User: The target is a DUF3237 domain-containing protein: MGRFTDKNGNKILAGTVLYDGDTTSDFILNDEYDNYDYIEVIYRPHPSLGQCSDKMITSKSARMHLSSAQTINGVTTIYRCQMDFEGKNVRLTGTSQAIGGASAGNEVTIYRVIGY

The starting minibinder is: GKYLLQITALDEDNELLAIILEEFYLYDEDDEDEVVEKKLEKQLEEYKDAEQGTIKVYEFDENDNTNPPIETVLFEREN

Predicted starting complex, target first:
């Protein structure tokens, strides 16, 4: 298992902010995503939830999967959003939530994209 | 305490294979990183096409998990 921390658990690199806002749809980055080793996205999976993050290694893909989970009264909901990167362009190409297998629409809000 | 492990497993083309959920407990003497790594290794034995992905760990507040994850880590399969 690989992790992006040093042996003491500290972050190795300071990030470069590529997007700072609150979009629910396609958006433009300040720089090309693949100029960085990996991307971190700070987002809110659903209006009723707090912010989460997800990461993607840019040498392996141009497609990022945001995913997070919530459990209330023994019922777990998974929130998912797919993001496709092309240069500075980011498209939200799929969203779902699953409550016992049921799917719903896009409610993800993107706050920051950070390159490392 | 009580925790939820989320593994978002992706293949070599970065396509979604599964989102795997496992509730687990940590006791005072447990090393969280070691427990999570062992659980990931077990899942990678089952999901042989999984090459990379994300681990998230959530801490329950009593019986519910409504807070952001306490940990988010990328993983990749060792060669």
């Amino acid at each position: 298992m690989g992790r992006f921390t040093d042996k003491n658990g500290n972050k190795i690199l300071a990030g470069t902010v590529l997007y700072d806002g609150d979009t629910t749809s396609d958006f433009i980055l300040n720089d090309e995503y693949d100029n960085y080793d990996y991307i971190e996205v700070i987002y809110r999976p659903h209006p009723s939830l707090g912010q989460c993050s997800d990461k993607m290694i840019t040498s392996k893909s141009a497609r990022m999967h945001l995913s997070s989970a919530q459990t209330i009264n023994g019922v777990t909901t998974i929130y998912r959003c797919q993001m496709d990167f092309e240069g500075k362009n980011v498209r939200l190409t799929g969203t779902s939530q699953a409550i016992g297998g049921a799917s719903a629409g896009n409610e993800v809000t993107i706050y920051r994209v950070i390159g490392y | 305490g009580k925790y939820l492990l989320q593994i978002t497993a992706l293949d070599e083309d970065n396509e979604l294979l599964a989102i795997i959920l496992e509730e687990f407990y940590l006791y005072d003497e447990d090393d969280e990183d070691e427990v999570v790594e062992k659980k990931l290794e077990k899942q990678l034995e089952e999901y042989k096409d999984a090459e990379q992905g994300t681990i998230k760990v959530y801490e329950f507040d009593e019986n519910d998990n409504t807070n952001p994850p306490i940990e988010t880590v990328l993983f990749e399969r060792e060669n």

Where do they meet?

Advisor: The site covers target strands, including the stretch from H65 to I72 and nearby I78 and R80, plus adjoining loops. All structures and outcomes here are computed predictions, untested by experiment. Each design is compared with the best so far, called the reference.

User: Binder Y58 rests against target S68 and A69 and hydrogen-bonds to the A69 backbone. What does Y58F do?

Advisor: The design is predicted to bind more weakly. Phenylalanine still meets target S68, but lacks the hydroxyl for that hydrogen bond, which probably explains the loss.

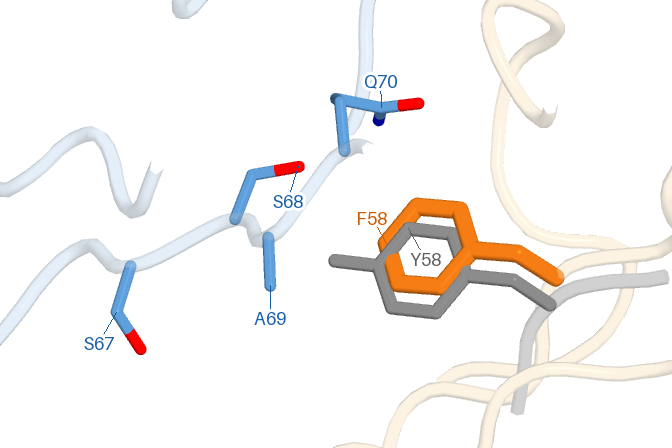
Binder Y58F beside target S68 and A69, with the old side chain gray, the new one orange and target residues blue. Throughout, dashed lines are the polar contacts of just the one model drawn; some don't hold up in repeat predictions, and the text doesn't count them.

User: What about Y58H+L74I? Binder L74 lies against target K55 and I57.

Advisor: Predicted affinity is about level, so the reference stays. Isoleucine keeps both contacts, and histidine bonds to the target A69 backbone. That bond may matter more than the particular ring, though the paired swaps could offset each other.

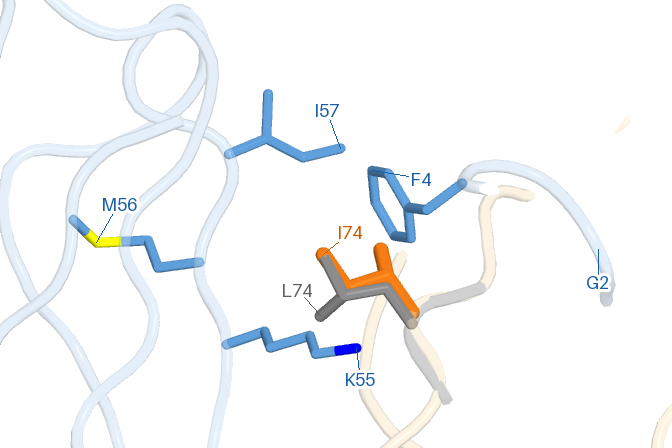
Binder L74I near target K55, M56 and I57.

User: T54, on the binder's third strand, only grazes target D54. How does T54M fare?

Advisor: It comes out ahead in the prediction and becomes the reference. Methionine settles against target D54, probably helped by its longer reach. Binder T66 also gains hydrogen bonds to the target T71 backbone.

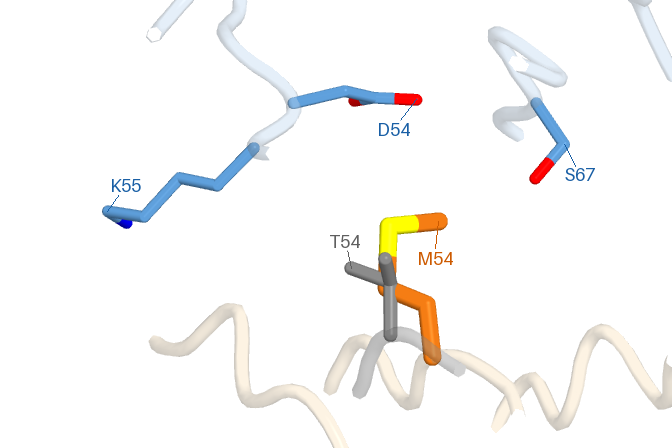
Binder T54M with target D54, K55 and S67.

User: Binder T66 makes those bonds, and binder E76 forms a salt bridge with target K60. What happens with T66Y+E76Y?

Advisor: Predicted affinity falls sharply. Binder Y66 touches target L49, A69 and Q70, while binder Y76 touches target I57 and K60. Aromatic contact seems a poor substitute for the polar pairings, but either swap could be responsible.

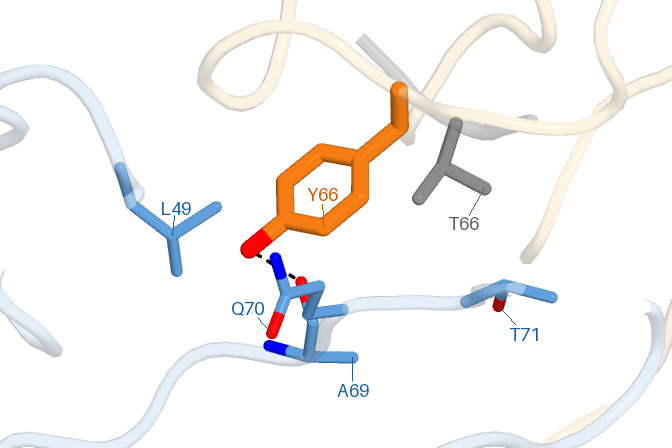
Binder T66Y among target L49, A69, Q70 and T71.

User: And L16H+Y58F? Binder loop residue L16 leans on target R80, and binder Y58 bonds to target A69.

Advisor: This design comes out far behind in the prediction. The binder cannot be placed reliably, so there are no new contacts to interpret.

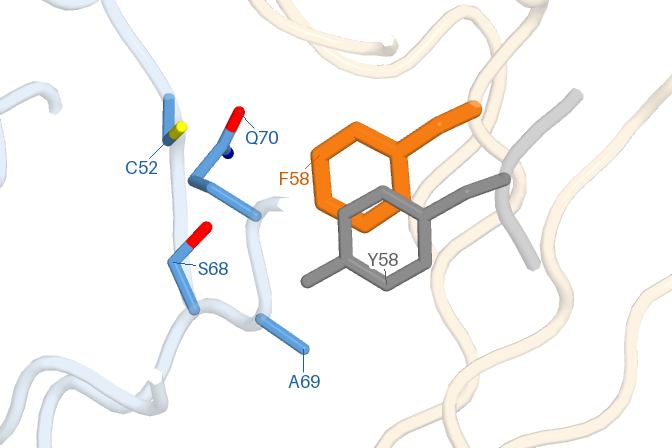
Binder Y58F near target S68, A69 and Q70.

User: Binder L4 brushes target A69 and T71, and binder D64 brushes the same T71. What does L4V+D64E give?

Advisor: Predicted affinity falls. Valine has no lasting contact, and glutamate remains at the edge of target T71. Such small contact changes do not clearly explain the result.

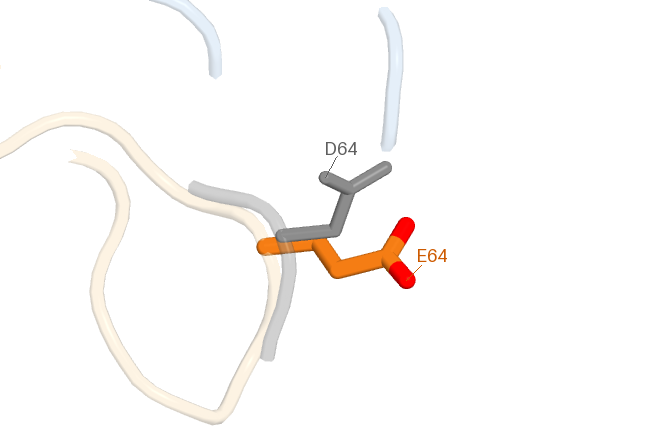
Binder D64E, with no target residue near enough to draw.

User: What about F60H+L74I? Binder F60 sits against target T71, and binder L74 against target K55, M56 and I57.

Advisor: It is predicted to bind more weakly. Histidine hardly reaches target T71, and isoleucine gives up target M56. Reduced nonpolar contact is a plausible cause, though the swaps are not separated.

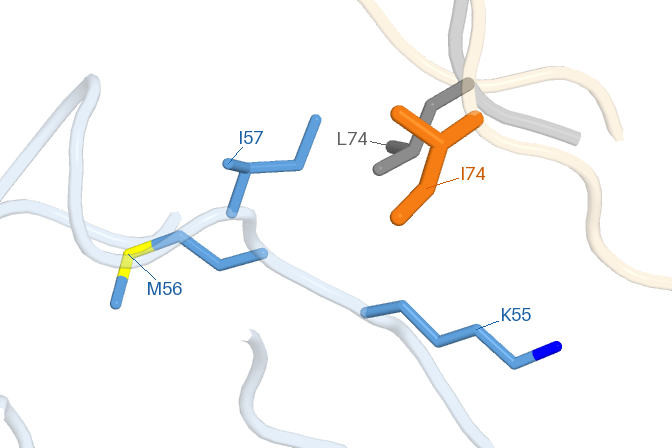
Binder L74I alongside target K55, M56 and I57.

User: Binder L16 and I19 both touch target R80, and the isoleucine also meets target I78. How does L16Q+I19S do?

Advisor: Predicted affinity drops steeply, and no dependable binding arrangement emerges. Two polar replacements probably strip the nonpolar cover from target I78 and the hydrocarbon stem of R80.

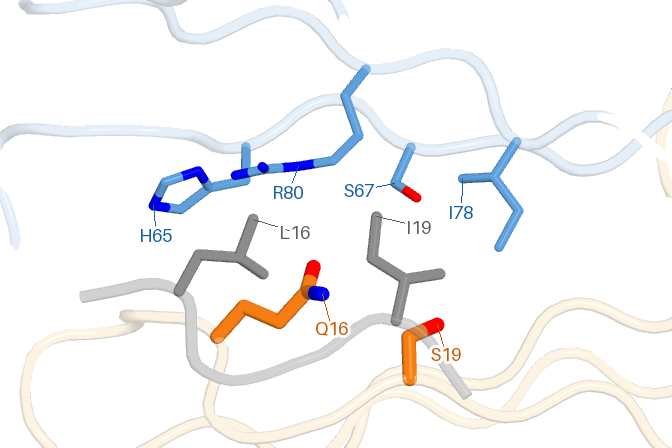
Binder L16Q+I19S with target H65, S67, I78 and R80.

User: I20, on the binder's second strand, has no lasting target contact. What does I20P do?

Advisor: It is predicted to bind much more weakly. Proline makes no lasting contact either, yet the binder shifts on the target. Proline lacks a backbone NH and restricts backbone angles, so it likely distorts the strand carrying binder I19 and L21.

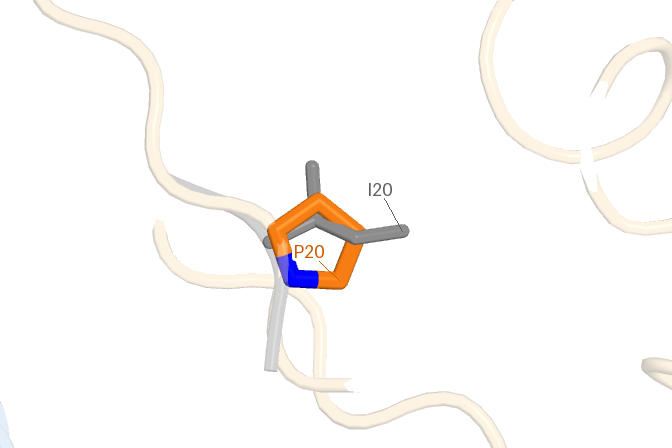
Binder I20P, with no target residue within drawing range.

User: Binder L10 rests on target H65, and binder L16 on target R80. What follows from L10K+L16E?

Advisor: The design comes out behind in the prediction. Glutamate forms a salt bridge with target R80, but lysine only skims target H65. The binder shifts, and its E15 loses a salt bridge with target R63. The new charge pair apparently cannot repay these losses.

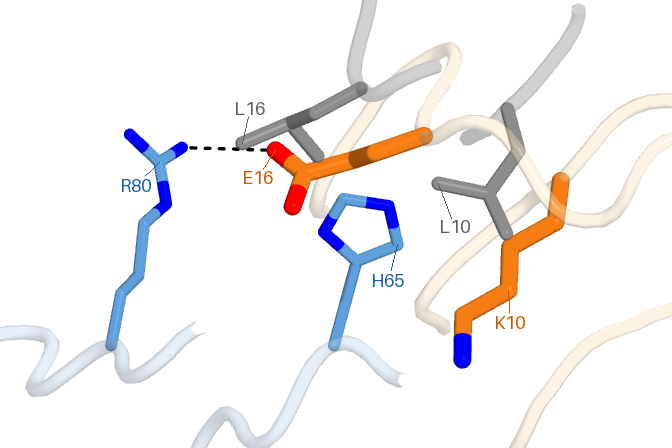
Binder L10K+L16E beside target H65 and R80.

User: E46, in the binder's helix, has no stable partner on the target. What about E46D?

Advisor: Predicted affinity falls. Aspartate has no partner either, so contacts do not explain it. Its lower preference for helices might contribute.

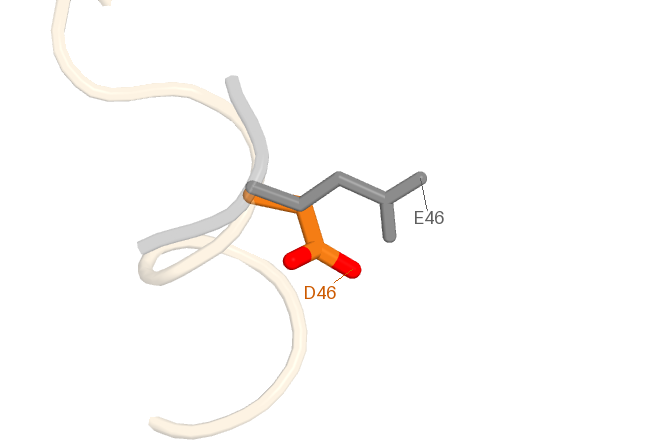
Binder E46D, with no target residue close enough to show.

User: And L17V? Binder L17 is on the second strand, with no persistent target contact.

Advisor: This design is predicted to bind more weakly. Valine also stays off the target, while binder T66 loses its bonds to target T71. The effect may be indirect, but its cause is unclear.

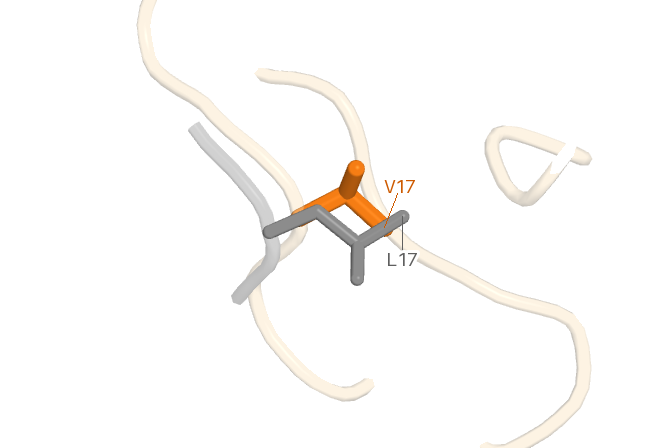
Binder L17V, with no target residue near enough to include.

User: With T54M in place, binder Y58 still touches and bonds to target A69. What does Y58F alone do here?

Advisor: It comes out behind in the prediction. The ring stays against target A69 without the bond, again implicating the hydroxyl. L16H+Y58F fares much worse against this same reference, suggesting that L16H has its own cost.

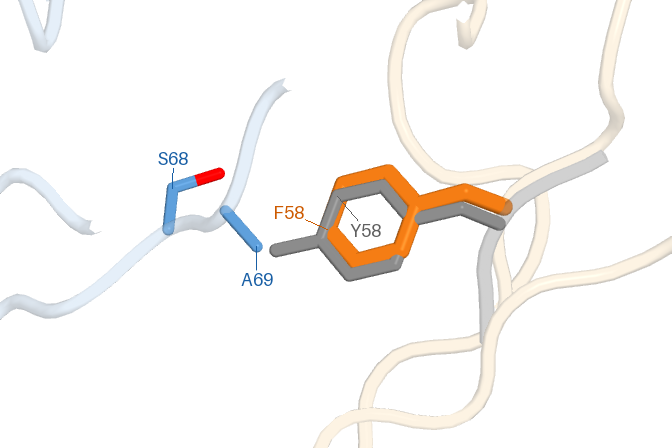
Binder Y58F next to target S68 and A69.

User: Binder I19 contacts target I78 and R80. How does I19L fare?

Advisor: Predicted affinity falls a long way. Leucine keeps target I78, but both it and binder L16 lose target R80. This patch seems to need isoleucine's branching as well as its nonpolar character.

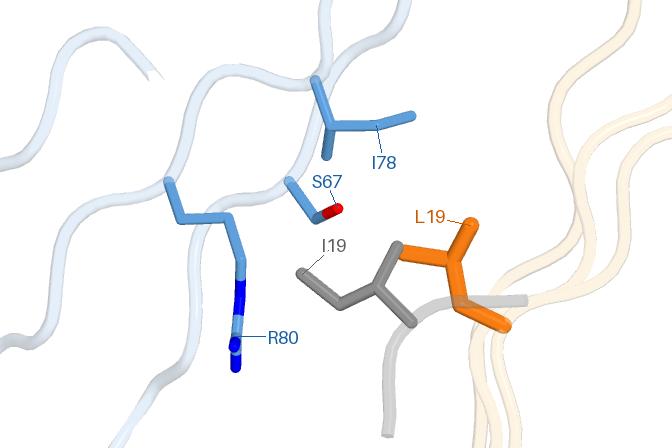
Binder I19L with target S67, I78 and R80.

User: Along that strand, binder L21 lies against target I78. What about L21R?

Advisor: It is predicted to bind far more weakly, with no trustworthy placement of the binder. A long, charged side chain probably suits this nonpolar patch badly.

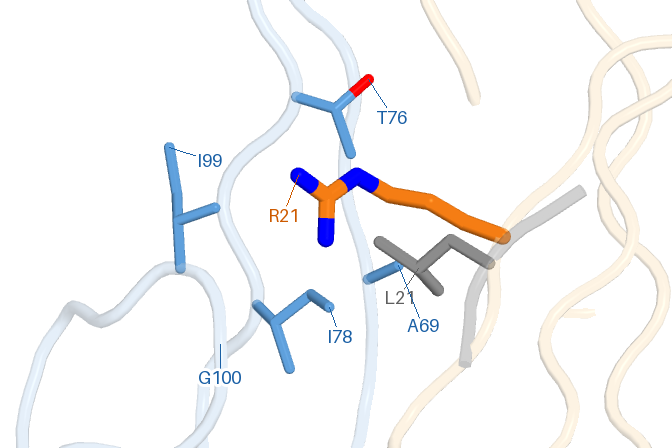
Binder L21R among target A69, T76, I78 and I99.

User: Q6, on the binder's first strand, hydrogen-bonds to target S67 and A69 and touches target S68. What does Q6V do?

Advisor: Predicted affinity falls. Valine only brushes target A69 and I78, and the binder shifts. Glutamine's amide likely helps align it by bonding to the target backbone.

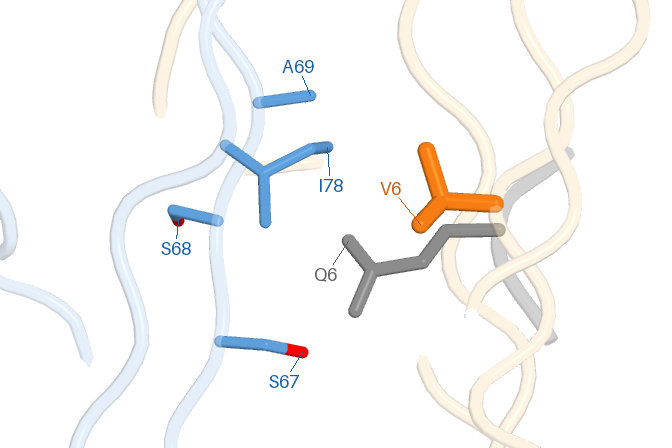
Binder Q6V near target S67, S68, A69 and I78.

User: Neither E37 in the binder's helix nor P68 in one of its loops keeps contact with the target. How does E37D+P68L do?

Advisor: It is predicted to bind more tightly and becomes the reference. Binder L68 nestles against target P45, G50, Q51 and C52, while binder D37 stays out of the interface. The added contact makes leucine the likelier contributor, though neither swap appears alone.

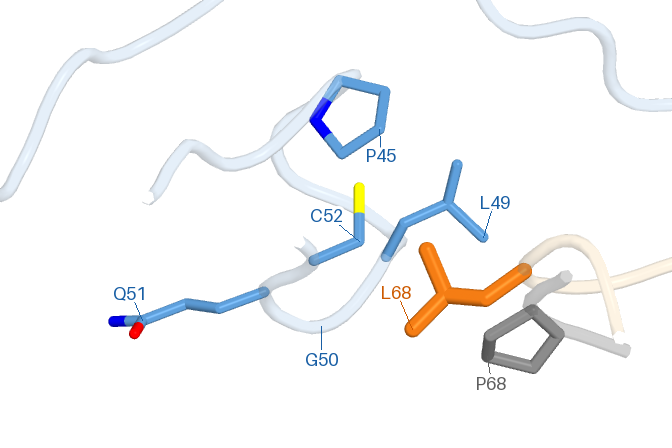
Binder P68L with target P45, G50, Q51 and C52.

User: In this reference, binder Y58 touches target S68 and A69 and bonds to the latter's backbone. What does Y58F give now?

Advisor: The design comes out far behind in the prediction. The ring keeps both contacts but loses the bond, pointing once more to the hydroxyl. Binder L16 also loses target R80, and binder L68 loses target P45.

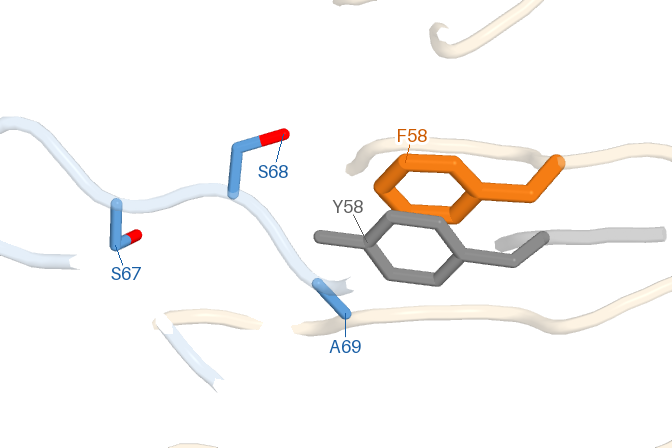
Binder Y58F beside target S67, S68 and A69.

User: Binder M54 now only skims target D54, H65 and S67. What about M54Y?

Advisor: Predicted affinity is essentially unchanged, so methionine stays. Tyrosine hydrogen-bonds to the backbone of target H65 and S67 and to the S67 side chain. Those bonds may merely repay the cost of displacing water.

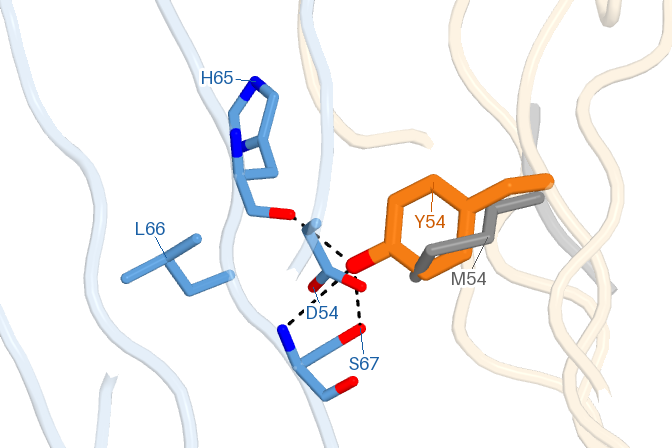
Binder M54Y with target D54, H65 and S67.

User: Which design is best overall?

Advisor: The one carrying E37D+T54M+P68L, which is predicted to bind far more tightly than the start: GKYLLQITALDEDNELLAIILEEFYLYDEDDEDEVVDKKLEKQLEEYKDAEQGMIKVYEFDENDNTNLPIETVLFEREN

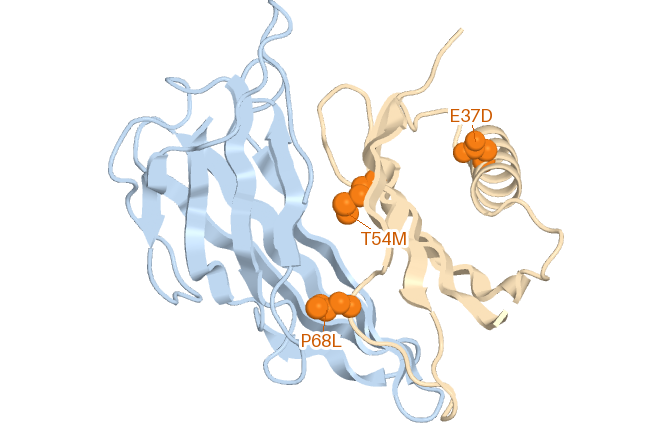
The final complex, with the target pale blue, the binder pale orange and the side chains of E37D+T54M+P68L as orange spheres.

User: What does this target want from a binder?

Advisor: The predictions favor hydrogen bonds to the target backbone from S67 to T71, supplied by binder Q6, K56, Y58 and T66. Binder position 58 does best with a ring that can donate a hydrogen bond.

Around these, they favor well-fitted nonpolar side chains: binder L16, I19 and L21 over target R80, I78 and I99, and probably binder L10 on target H65, binder F60 on target T71 and binder L68 by target P45 and C52. Binder position 54 prefers methionine or tyrosine to threonine. Binder E15 and E76 pair with target R63 and K60, though their separate value is untested.

The predictions argue against removing the hydrogen-bonding groups at binder positions 6 and 58, putting polar residues in the nonpolar patch, or placing proline in the second strand. Even conservative swaps can lower predicted affinity, both at the interface, as with I19L, and away from it, as with E46D.